Client: Which surface of the target, the chemotaxis protein CheW from Halobacteriaceae, does this nanobody cover?

Target: MAAVAAYQVLEFELGGKRYCVALEAVDEIVTNENEITEIPQAPAEVVGVTDLRGETTTIIDPRRALGLSTGAEAKYVVVFATDEEPIGWLIEDVSQVAAHEERALDESVATDAVNGVFKREETFSIWVDPTSIHDTALEAT

Starting binder: QVQLQESGGGLVQAGGSLRLSCAASGSSISGLSAGWYRQAPGKQREFVAISLTRFTIYAGSVKGRFTISRDNAKNTVYLQMNSLEPEDTAVYYCNVLAGVNEYWGQGTQVTVSA

Consultant: Mostly strands. The binder's CDR2 lies against the target's Leu23 to Ile29, its framework meets target Val94 to Val97, and CDR3 reaches target Ala6, Gln8, Val97 to Ala99 and Arg120. Numbering is sequential along each chain, with no antibody scheme. All structures and outcomes here are predictions, so experiments might disagree.

Client: How does leucine in place of each of the binder's Arg54, Phe55 and Glu102 alter recognition?

Consultant: Predicted recognition worsens greatly. Originally, Arg54 and Glu102 form salt bridges with target Asp27 and Arg120, while Phe55 lies across target Val26 to Ile29. Leucine offers neither charge nor a ring, but the variant has no reliable pose to show which loss matters.

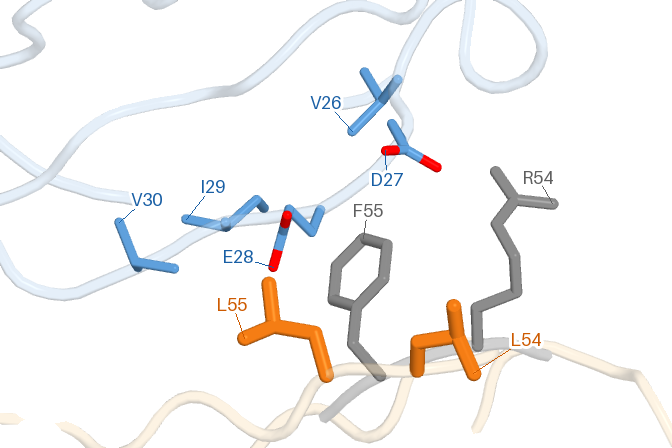
Leucine in place of Arg54 and Phe55 near target Val26 to Val30, with old side chains gray, new ones orange and target residues blue. Dashes in these pictures mark polar contacts in a single prediction; the text follows the consensus of the predictions, so the two can differ.

Client: Does it hurt or help to put alanine in place of Leu52, arginine in place of Leu97 and phenylalanine in place of Gly99?

Consultant: It hurts predicted binding badly. In the incumbent, the best design so far, Leu52 touches target Leu23, Leu97 rests on target Gln8, Val97 and Ala98, and Gly99's backbone bonds to target Gln8. A charge at 97 may suit that largely nonpolar patch poorly, though the variant cannot be placed confidently.

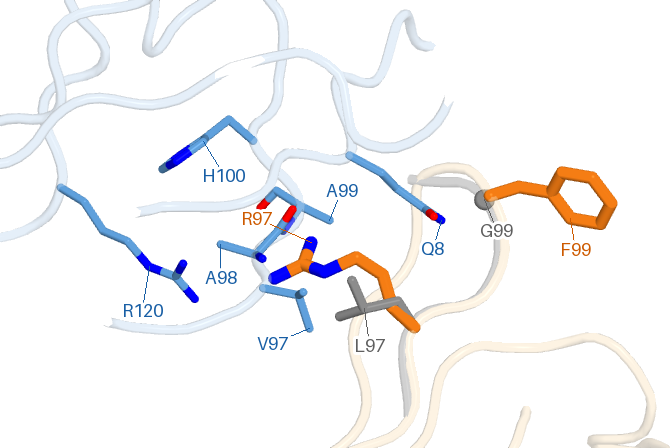
Arginine in place of Leu97 and phenylalanine in place of Gly99, overlaid on the earlier pose near target Gln8 and Val97.

Client: With only tryptophan in place of Arg54 and tyrosine in place of Phe55, would binding stay the same?

Consultant: No, it is expected to decrease. Trp54 gives up the salt bridge to target Asp27 without finding a steady partner, and Tyr55 keeps target Val26 to Glu28 but loses Ile29. Either loss could contribute.

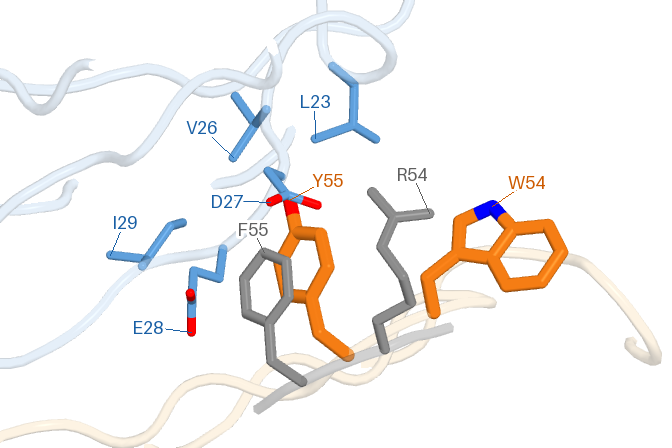
Tryptophan in place of Arg54 and tyrosine in place of Phe55, near target Val26 to Ile29.

Client: For tighter binding, is leucine in place of Tyr58 with histidine in place of Val100 worth synthesizing?

Consultant: No, it is predicted to bind far worse. Tyr58 makes a backbone hydrogen bond with target Tyr76, and Val100 sits against target Ala6. Histidine may fit there awkwardly, but no dependable pose confirms that.

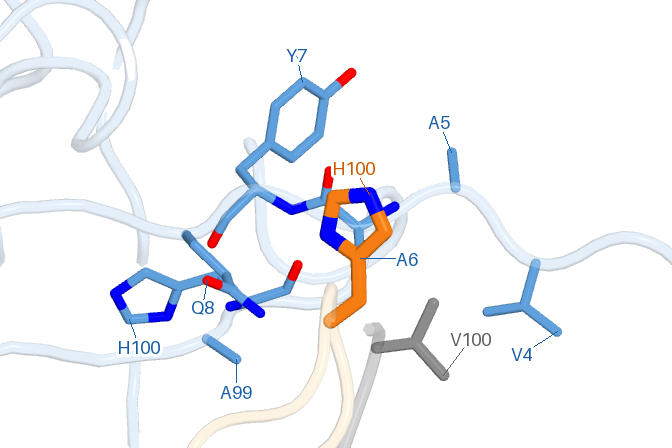
Histidine in place of Val100, overlaid on the earlier pose near target Ala6 and Gln8.

Client: What happens to the bound state with threonine in place of Ser33, alanine in place of Val100 and aspartate in place of Glu102?

Consultant: It is stabilised in the model, making this the incumbent. In CDR1, Thr33 presses on target Val97, which serine only grazes, plausibly through its extra methyl. Ala100 keeps target Ala6 and adds target Glu101. The shorter Asp102 lets go of target Ala98 and Ala99 but still pairs with Arg120. No single change can take the credit.

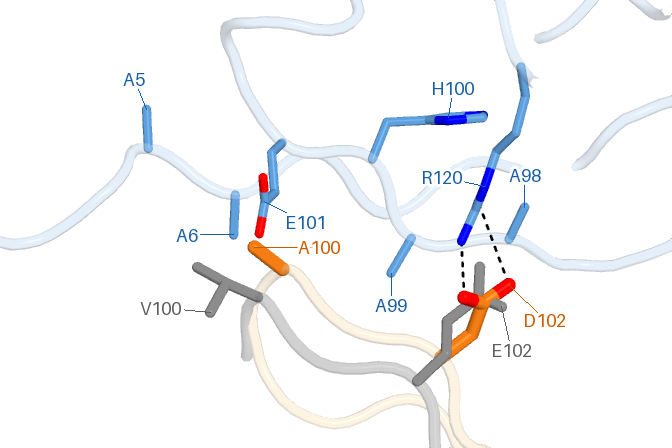
Alanine in place of Val100 and aspartate in place of Glu102, near target Ala6, Glu101 and Arg120.

Client: Do asparagine in place of Leu97 and histidine in place of Gly99 disrupt association?

Consultant: Yes, predicted association is severely disrupted, with no trustworthy pose. Polar asparagine may be a poor substitute for leucine against target Val97 and Ala98, although histidine beside target Gln8 could also contribute.

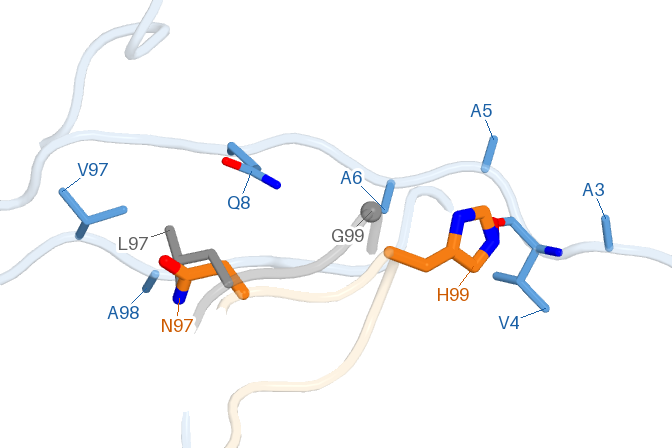
Asparagine in place of Leu97 and histidine in place of Gly99, near target Gln8 and Val97.

Client: How do lysine in place of Arg54 and valine in place of Ile57 alter recognition?

Consultant: Predicted recognition improves, and both changes carry forward. Lys54 preserves the salt bridge to target Asp27, and the smaller Val57 still meets target Ile29. These unchanged contacts don't explain the gain.

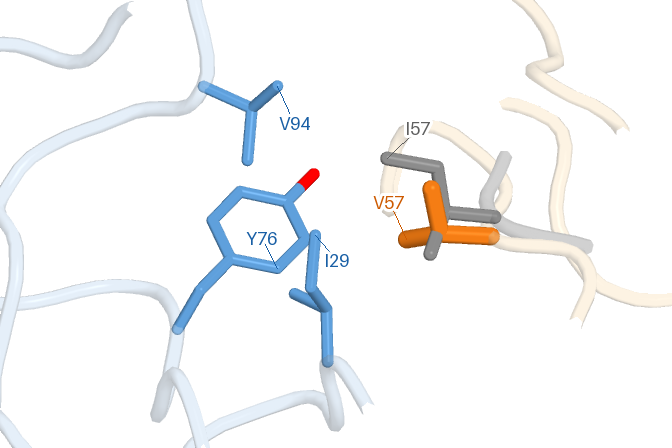
Valine in place of Ile57, near target Ile29, Tyr76 and Val94.

Client: Do isoleucine in place of both Phe55 and Tyr58, and glutamine in place of Ala100, hurt or help?

Consultant: They hurt greatly in the prediction, leaving the pose uncertain. Losing the flat ring over target Val26 to Ile29 may matter, as may crowding near target Ala6. The incumbent's Tyr58 only brushes target Tyr76.

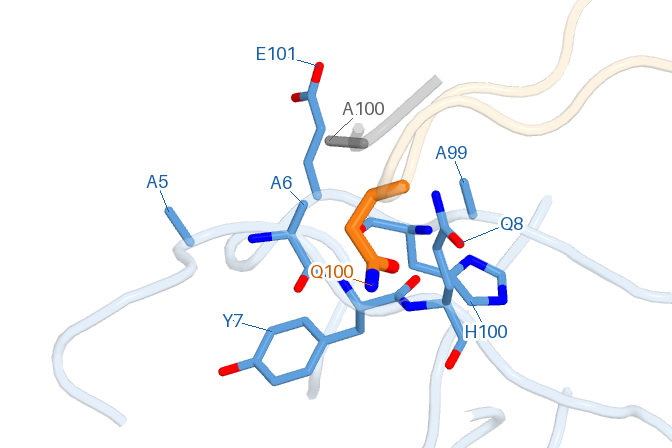
Glutamine in place of Ala100, overlaid on the earlier pose near target Ala6 and Glu101.

Client: If histidine in place of Asn101 and tyrosine in place of Asp102 were the only differences, would binding stay the same?

Consultant: No, computed binding falls sharply. His101, like asparagine, hardly engages the target. Tyr102 gains contact with target Val97 and Ala98, including a backbone hydrogen bond, but forfeits the Arg120 salt bridge, which seems to be worth more.

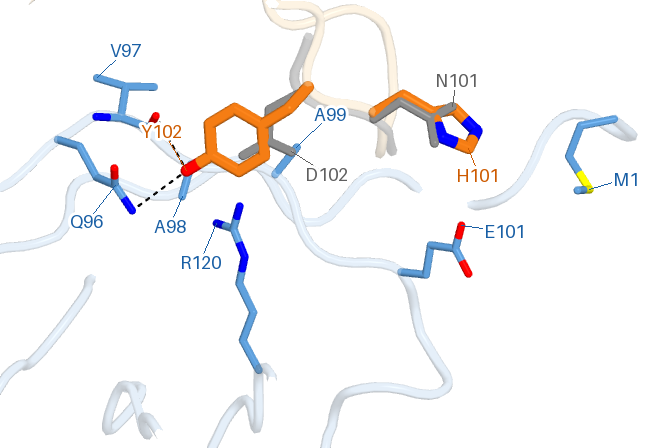
Histidine in place of Asn101 and tyrosine in place of Asp102, near target Val97, Ala98 and Arg120.

Client: Is aspartate in place of Leu52 with tryptophan in place of Phe55 worth synthesizing?

Consultant: Likely yes: predicted binding improves, and this becomes the incumbent. Asp52 largely withdraws from target Leu23, while Trp55 spans target Leu23, Val26, Glu28 and Ile29, so the larger ring may take over leucine's job. The binder's Ile50, Lys54 and Val57 also gain contacts with target Gln96, the Glu24 backbone and Tyr76, respectively.

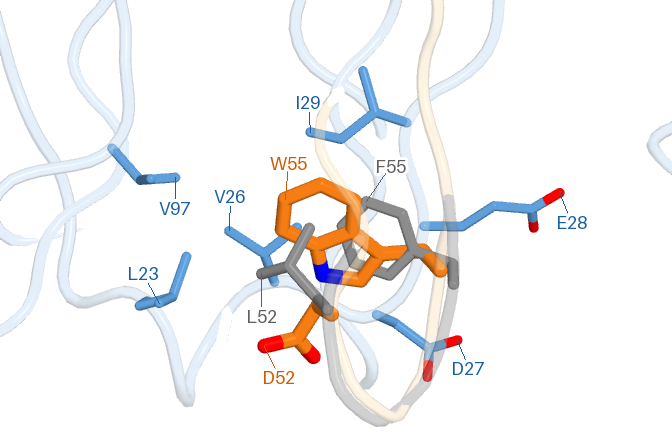
Aspartate in place of Leu52 and tryptophan in place of Phe55, near target Leu23 and Val26 to Ile29.

Client: How do tyrosine in place of Thr56 and serine in place of Asn101 affect the bound state?

Consultant: Its modelled stability is essentially unaltered, so the incumbent stays. Before and after, position 56 merely skims target Ile29, and 101 target Ala99. Framework Arg45 loses its hydrogen bond to target Gln96 without evident cost.

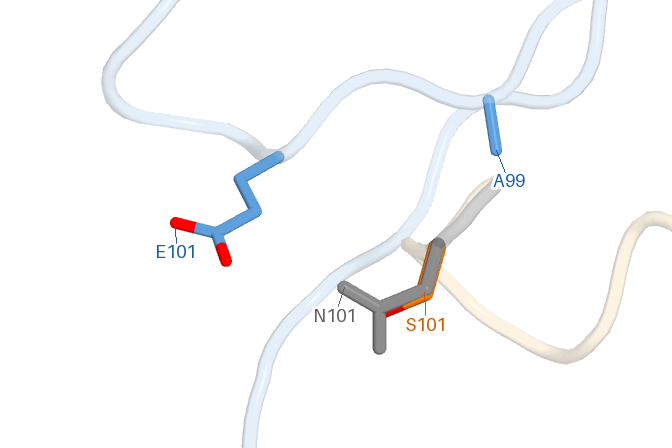
Serine in place of Asn101, near target Ala99 and Glu101.

Client: Do leucine in place of Asp52 and histidine in place of Trp55 disrupt association?

Consultant: Yes, severely, by prediction. His55 covers only target Asp27 and Glu28, and Leu52 makes just glancing contacts. The smaller, more polar ring probably leaves target Leu23, Val26 and Ile29 poorly covered. The binder's Lys54 also loses its bonds to the target backbone.

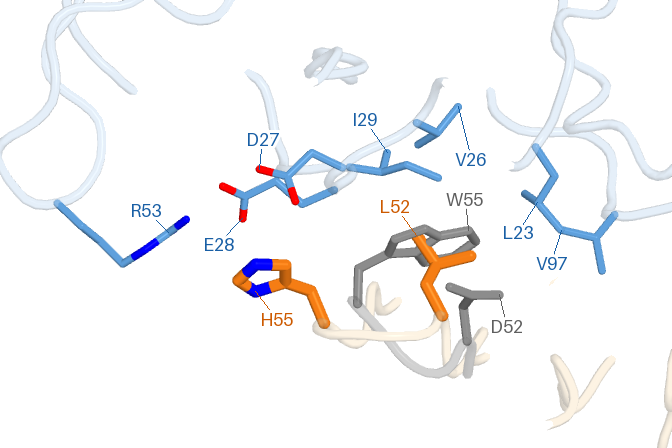
Leucine in place of Asp52 and histidine in place of Trp55, near target Leu23 and Val26 to Ile29.

Client: How does phenylalanine in place of both Gly99 and Asn101 alter recognition?

Consultant: Predicted recognition is about unchanged, and neither is kept. Phe99 retains the bond to target Gln8, a backbone interaction that apparently doesn't require glycine. Phe101 settles against target Glu101 without net benefit.

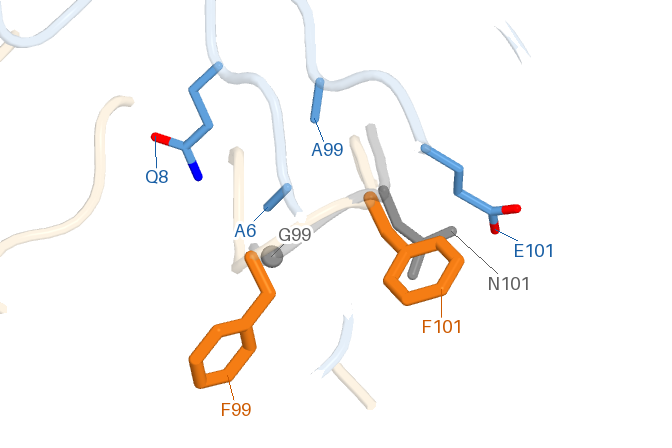
Phenylalanine in place of Gly99 and Asn101, near target Gln8 and Glu101.

Client: Do asparagine in place of Asp52, phenylalanine in place of Trp55 and valine in place of Leu97 hurt or help?

Consultant: Neither, in the model, so the incumbent stands. Asn52 stays peripheral, and Phe55 reaches the same residues as tryptophan. The new valine keeps target Gln8 and Val97, trading Ala98 for Ala99. Preserving aromatic and aliphatic character seems sufficient here.

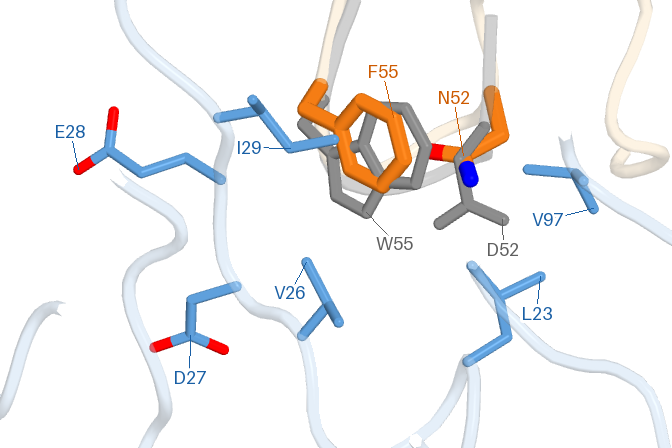
Asparagine in place of Asp52 and phenylalanine in place of Trp55, near target Leu23 and Ile29.

Client: With just glycine in place of Asp52, isoleucine in place of Tyr58 and serine in place of Asn101, would binding stay the same?

Consultant: Yes, predicted binding is roughly equal, and the incumbent remains. Positions 52 and 101 have little contact to lose. Ile58 drops the backbone bond to target Tyr76, and Lys54 those to target Glu24 and Val26, suggesting these are dispensable.

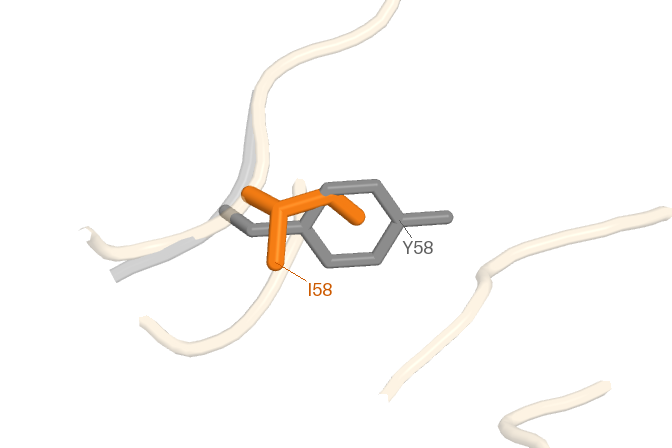
Isoleucine in place of Tyr58, with no target residue near enough to draw.

Client: Is isoleucine in place of Thr33 with phenylalanine in place of Leu97 worth making?

Consultant: No, expected binding is much weaker. Ile33 keeps threonine's partners, target Leu23 and Val97. Phe97 shifts from target Gln8 toward Ala99, and the binder's Ala100 loses target Ala6 and Glu101. The bulky ring may be displacing CDR3.

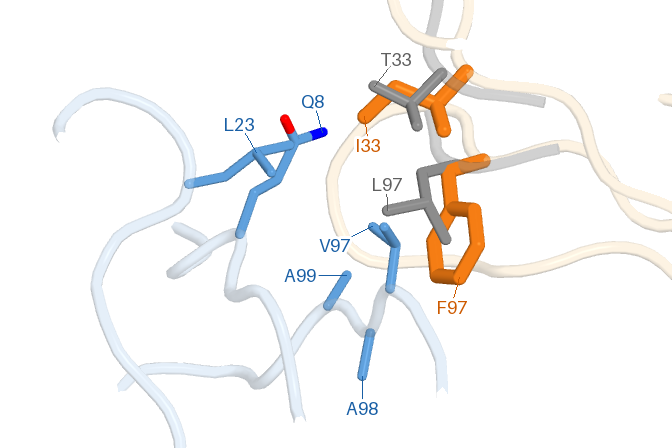
Isoleucine in place of Thr33 and phenylalanine in place of Leu97, near target Gln8, Leu23 and Val97.

Client: How would you characterise the bound state with leucine in place of Thr56 and arginine in place of Asp102?

Consultant: Strongly destabilised, in the prediction. Leu56 loses only a faint touch on target Ile29. Arg102 bonds to the backbone of target Ser95, but the salt bridge to target Arg120 is gone, making charge reversal the likelier cause.

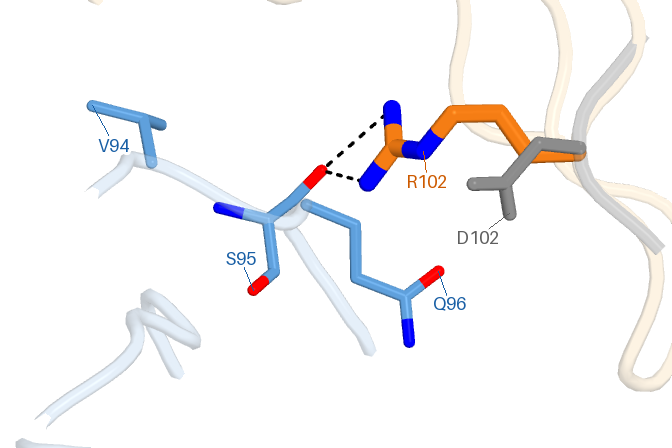
Arginine in place of Asp102 near target Val94 to Gln96, with the old binder overlaid on the new pose.

Client: Do valine in place of Asn95 and threonine in place of Gly99 disrupt association?

Consultant: Yes, modelled association suffers greatly, and no credible pose emerges. Asn95 scarcely meets target Val97, and the bond from position 99 to target Gln8 survives with phenylalanine, so contacts don't explain this. The new beta-branched residues might distort CDR3.

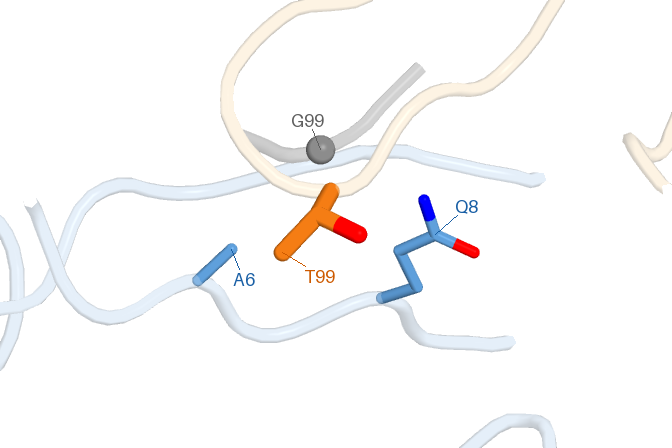
Threonine in place of Gly99, overlaid on the earlier pose near target Ala6 and Gln8.

Client: Which design comes out best overall?

Consultant: The one carrying Thr33, Asp52, Lys54, Trp55, Val57, Ala100 and Asp102. It is predicted to bind far better than the start, with a confidently modelled interface.

Final binder: QVQLQESGGGLVQAGGSLRLSCAASGSSISGLTAGWYRQAPGKQREFVAISDTKWTVYAGSVKGRFTISRDNAKNTVYLQMNSLEPEDTAVYYCNVLAGANDYWGQGTQVTVSA

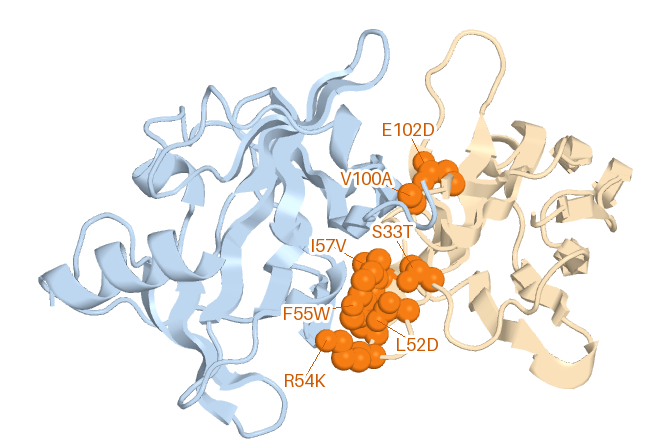
The whole final complex, with the target pale blue, the binder pale orange and side chains that differ from the start as orange spheres.

Client: So what does this target want from a binder?

Consultant: Because the changes come in groups, each preference is an inference. The predictions favor tryptophan or phenylalanine at 55 over target Leu23, Val26 and Ile29, leucine or valine at 97 against target Gln8 and Val97, and an acid at 102 facing target Arg120. Around these they favor threonine at 33, lysine at 54, valine at 57 and alanine at 100. The binder's Tyr37, Phe47 and Ile50, never varied, cover the target strand from Val94 to Val97.

Binder positions 52, 56 and 101 look more forgiving, while 58 and 99 give mixed results. The predictions argue against aliphatic residues or histidine at 55, polar, charged or aromatic residues at 97, larger polar residues at 100, and giving up the negative charge at 102.